Q: The target is 8-oxo-dGTP diphosphatase from Pseudomonadota: MKKPVAAAVVHLDGKILITRRAPGQSLAGLWEFPGGKIEHEESPQECIIRELHEELGVESVAGEILTTTTHAYPGGEIELIAISVELQSTQFTLQVHDRFEWVRPQELLRYNLAPADTPIAQEIIRKYG

The starting antibody Fv, numbered sequentially along each chain, is: VH: QVQLVQSGAEVKKPGASVKVSCKASGYTWDGSFSNWMRQAPGQGLEWMGWILINNGTTTYADKFQGRVTFTLDTSISTAYMELSRLRSDDTAVYYCARMYHFFDAFEYWGQGTLVTVSS VL: DVVMTQSPLSLPVTLGQPASISCRSSQSLLNKNGLTNLHWYLQKPGQSPQLLIYLASYPASGVPDRFSGSGSGTDFTLKISRVEAEDVGVYYCMQSLREPFTFGQGTKLEIK

A: Every structure and binding outcome here is computed rather than measured.

Q: How does a candidate with heavy-chain (HC) H101→F plus light-chain (LC) N33→I and L97→A fare?

A: It is more likely to bind, by the model, and becomes the running best. HC F101 loses histidine's hydrogen bond to target A116 but stays against L27, A114, P115 and A116, a nonpolar patch that plausibly suits phenylalanine. LC I33 still meets target V5, and LC A97 keeps the backbone bond to target S26. No single mutation can take the credit.

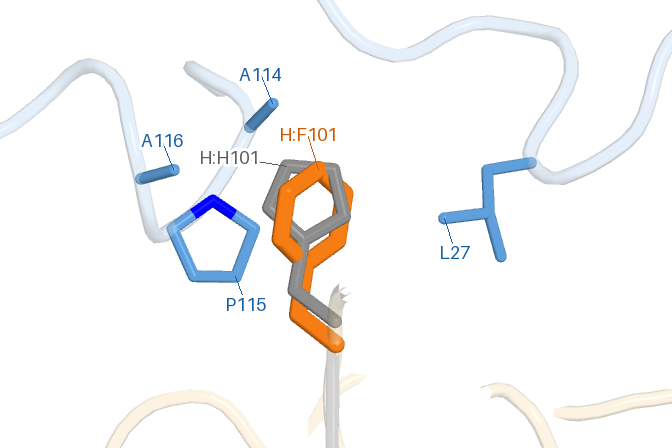
HC H101→F beside target L27 and A114–A116, with the old side chain gray, the new orange and the target blue. The close-ups each come from a single predicted structure, whose polar contacts are dashed; a bond that most other predictions lack is treated as absent in the text.

Q: What about HC G31→E, HC F102→L and LC E99→T?

A: The model makes binding far less likely, so the running best stands. HC E31 gains contact with target P115, but HC L102 loses target A116, and LC T99 gives up hydrogen bonds to the target backbone at G24, L27 and A28. Either loss could matter.

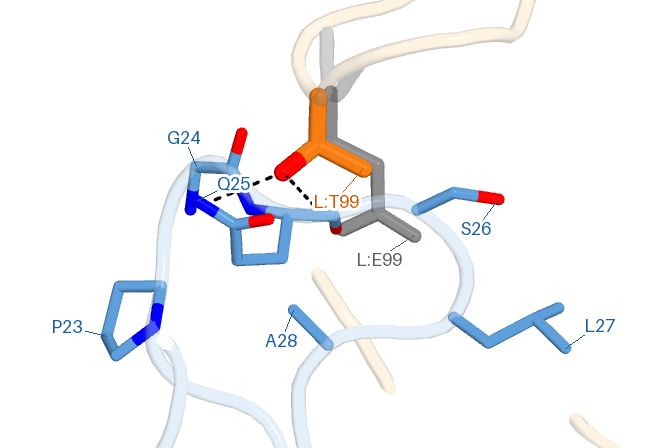
LC E99→T beside target P23–A28.

Q: And HC F33→K, HC F103→Y and LC R98→L?

A: This candidate is far less likely to bind, by the model. It yields no reliable structure, so its contacts are unknown. HC F33 normally rests on target L27 and L30, where a charged lysine may fit poorly, but the other mutations could contribute.

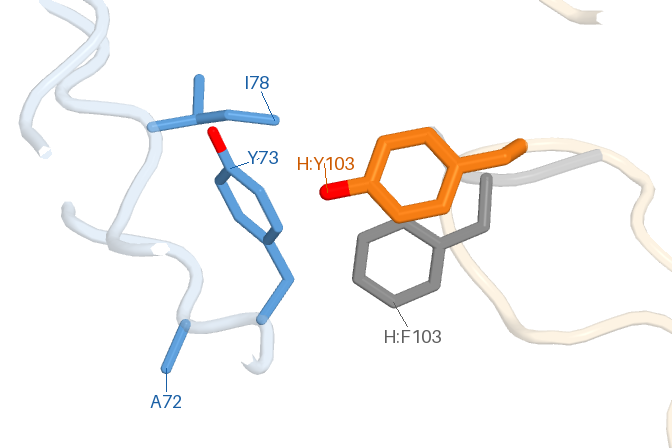
HC F103→Y laid onto the earlier design's pose, near target A72, Y73 and I78.

Q: What does HC F101→W do alone?

A: It lowers the predicted chance of binding, so phenylalanine stays. Tryptophan touches the same target residues, L27 and A114–A116, leaving the drop unexplained by contacts. Its larger ring may fit less comfortably.

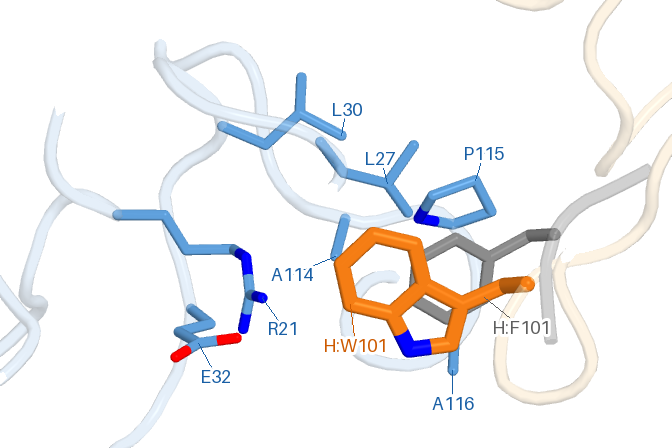
HC F101→W among target R21, L27, L30, E32 and A114–A116.

Q: How about LC G34→D?

A: Binding is about as likely as before, by the model, and the mutation is not kept. Where glycine only grazes target K37, aspartate forms a salt bridge. However, LC K32 loses its bridge to target E55, which may cancel the gain.

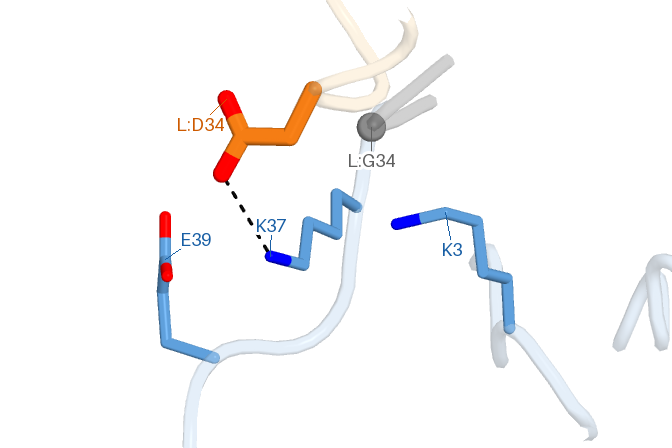
LC G34→D near target K3, K37 and E39.

Q: What happens with HC F102→L, LC Y58→D and LC E99→S?

A: The model finds this candidate less likely to bind than the running best. HC L102 no longer reaches target A116, and LC D58 mostly loses tyrosine's contact with target Y73 and G75. LC S99 keeps the backbone bond to target G24 but not the bonds to L27 and A28, probably because serine is too short.

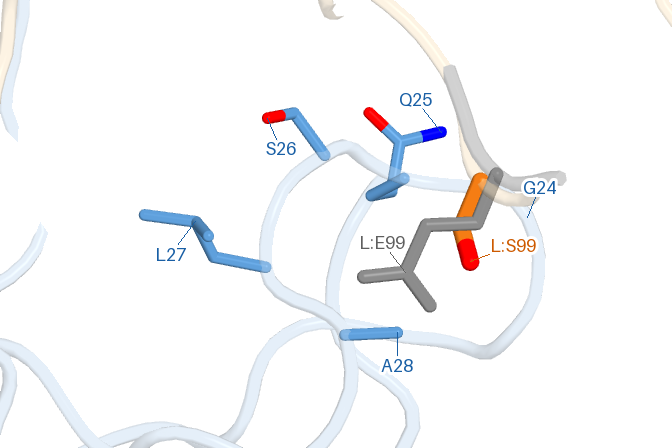
LC E99→S beside target G24–A28.

Q: Suppose LC E99→S comes with HC G31→F and LC I33→Y?

A: Binding is again less likely in the prediction, and none is kept. HC F31 settles against target P115, and LC Y33 reaches target I78 as well as V5. These additions may not repay the bonds to target L27 and A28 lost with LC E99, or the new rings may carry their own costs.

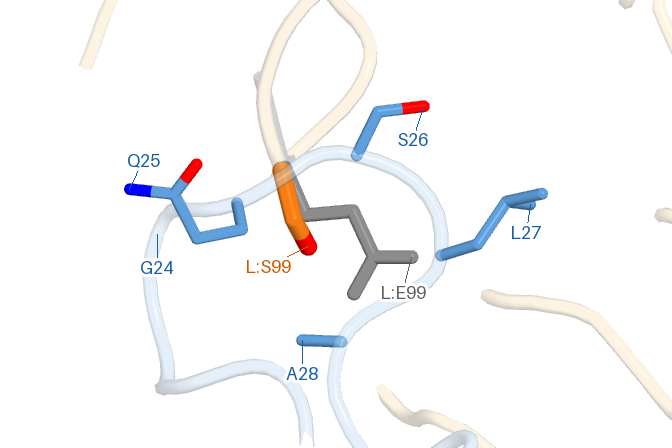
LC E99→S with target G24, Q25, S26, L27 and A28.

Q: What comes of LC L35→F?

A: By the model, it is more likely to bind, making it the new running best. Leucine rests only on target K3, whereas phenylalanine spans K3, V5, K37 and I78. The broad ring probably covers these strand residues better, including the lysines' nonpolar stems. Elsewhere, HC Y100 and the HC F101 backbone engage target Y73, although some contacts go, including HC F102's with target H71.

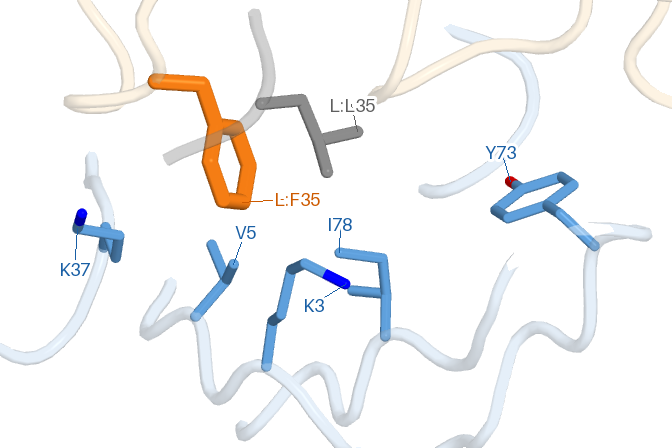
LC L35→F among target K3, V5, K37, Y73 and I78.

Q: From there, what about HC F102→L, LC G34→D and LC E99→S?

A: That combination is far less likely to bind, by the model, and is dropped. HC L102 retains only target I78 from a broad hydrophobic patch. LC D34 loses glycine's backbone bond to target K37 and forms no salt bridge this time, while LC S99 loses the bond to target L27. The losses may add up.

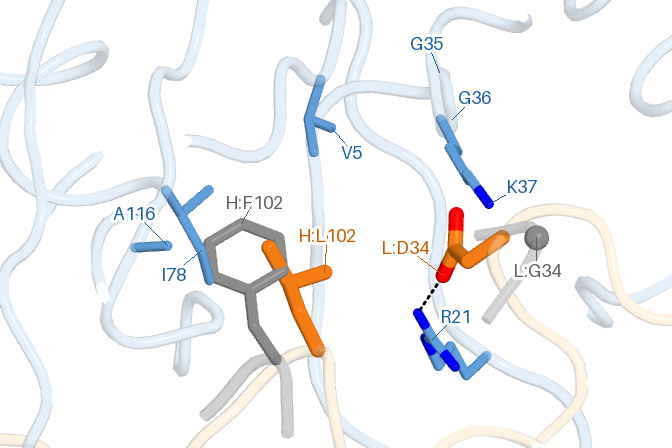
HC F102→L and LC G34→D with target V5, R21, G35–K37, I78 and A116.

Q: And HC Y108→F?

A: The modelled chance of binding is essentially unchanged, and tyrosine stays. Either ring lies against target P74, suggesting that the hydroxyl adds little.

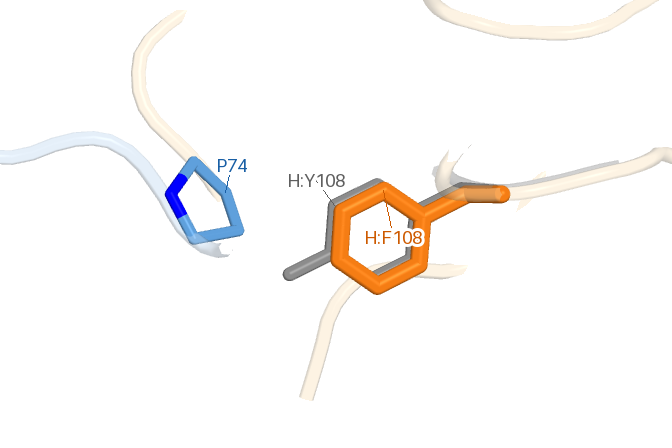
HC Y108→F beside target P74.

Q: What does HC F102→L do by itself?

A: It makes binding less likely, by the model. Phenylalanine touches target V5, Y73, I78, L80 and A116, while leucine reaches only I78. Neighbouring HC Y100 and F101 also lose their hold on target Y73. Being hydrophobic seems insufficient here without the ring's size and shape, so HC F102 stays.

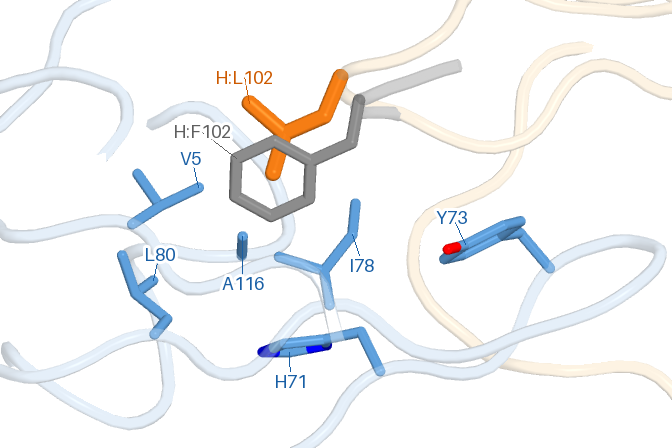
HC F102→L among target V5, H71, Y73, I78, L80 and A116.

Q: How do LC G34→D, S96→A and E99→S fare together?

A: The model rates binding far less likely than for the running best. LC D34 touches target K37 but loses the backbone bond to it, LC A96 loses its backbone bond to target S26, and LC S99 loses the bond to target L27. Since alanine has the same backbone groups as serine, the loop has probably shifted.

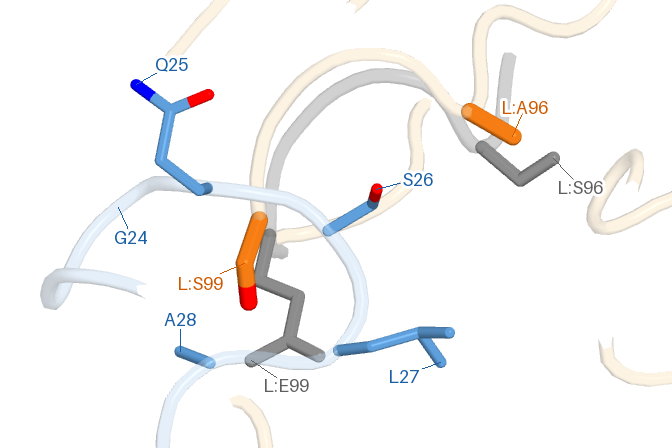
LC E99→S and S96→A beside target G24–A28.

Q: What about HC Y108→K?

A: It is about equally likely to bind, by the model, and is not carried forward. Lysine gives up target P74 and finds no lasting partner, so that contact appears dispensable.

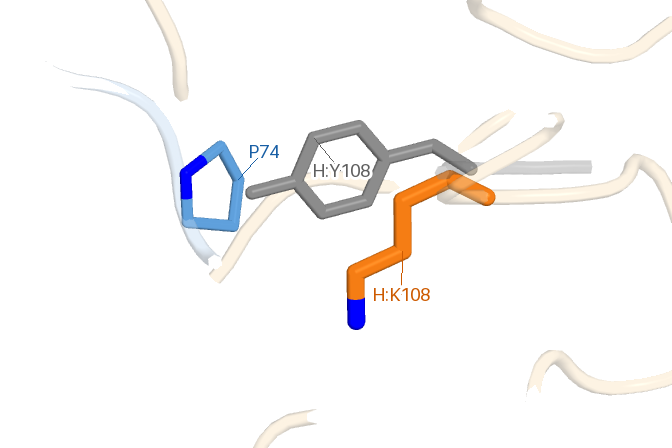
HC Y108→K near target P74.

Q: And HC W50→Y with LC F35→W and S96→Q?

A: This candidate is predicted less likely to bind, leaving the running best in place. HC Y50 still meets target L27, and LC W35 covers the same residues as phenylalanine. However, LC Q96 loses the backbone bond to target S26, and HC F101 and F102 lose contacts with target Y73. The mutations' separate effects remain unclear.

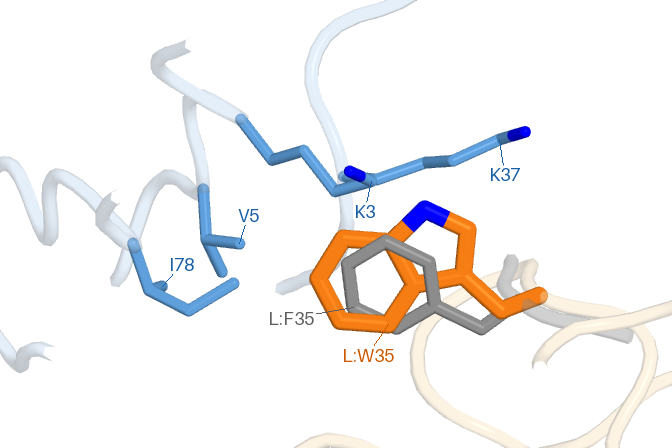
LC F35→W among target K3, V5, K37 and I78.

Q: What follows from HC D104→K?

A: Binding becomes far less likely, by the model, so aspartate stays. Both side chains hydrogen-bond to target S26, but lysine puts a positive charge near target R21. Repulsion is a plausible cause, and HC N55's bond to target N112 and HC F101's to target Y73 also disappear.

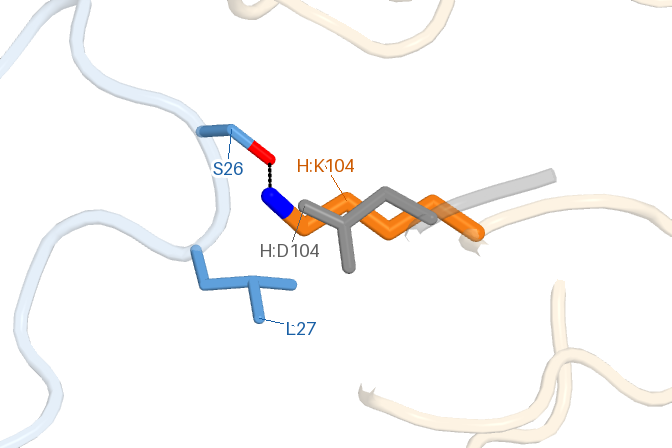
HC D104→K beside target S26 and L27.

Q: How about HC N55→L, HC F103→T and LC L55→T?

A: The model judges it less likely to bind, and it is set aside. HC L55 cannot make asparagine's hydrogen bond to target N112. The small HC T103 keeps target Y73 but loses G75, G76 and I78, while LC T55 sheds only a faint contact with target K3. The HC mutations look costlier, though neither is isolated.

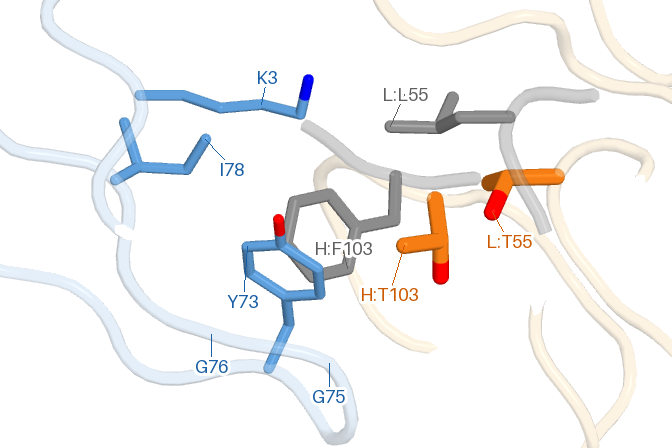
HC F103→T and LC L55→T with target K3, Y73, G75, G76 and I78.

Q: Which design comes out best overall?

A: The one carrying HC H101→F with LC N33→I, L35→F and L97→A. Its interface is confidently predicted, and by the model it is far more likely to bind than the start: VH: QVQLVQSGAEVKKPGASVKVSCKASGYTWDGSFSNWMRQAPGQGLEWMGWILINNGTTTYADKFQGRVTFTLDTSISTAYMELSRLRSDDTAVYYCARMYFFFDAFEYWGQGTLVTVSS VL: DVVMTQSPLSLPVTLGQPASISCRSSQSLLNKIGFTNLHWYLQKPGQSPQLLIYLASYPASGVPDRFSGSGSGTDFTLKISRVEAEDVGVYYCMQSAREPFTFGQGTKLEIK

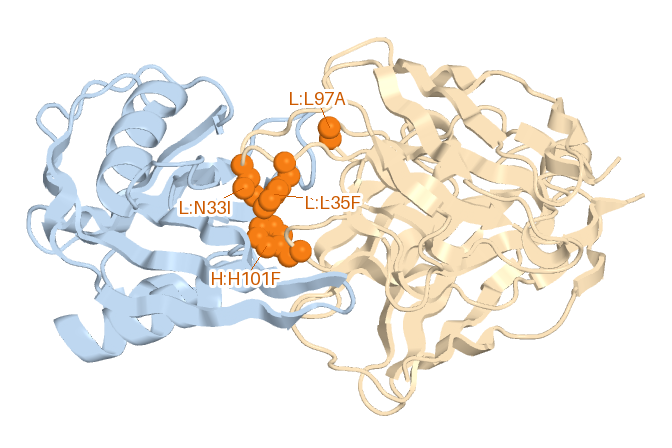
The whole final complex, with the target pale blue, the binder pale orange and side chains that differ from the start as orange spheres.

Q: What does this target want from a binder?

A: The predictions favor phenylalanine on its nonpolar surfaces: HC F101 against target L27 and A114–A116, HC F102 among target V5, Y73, I78 and L80, and LC F35 across target K3, V5, K37 and I78. Fit appears to matter, since tryptophan at HC 101 and leucine at HC 102 or LC 35 all fare worse.

They also favor polar partners around those rings: HC D104 at target S26 and, on evidence from combined mutations only, LC E99 and S96 along the target's G24–L27 loop. Similarly indirect evidence supports aromatic HC F33 and F103 and hydrogen-bonding HC N55, while HC 108 tolerates change. The predictions argue against shortening LC E99 and, most sharply among single mutations, against a positive charge at HC 104 near target R21.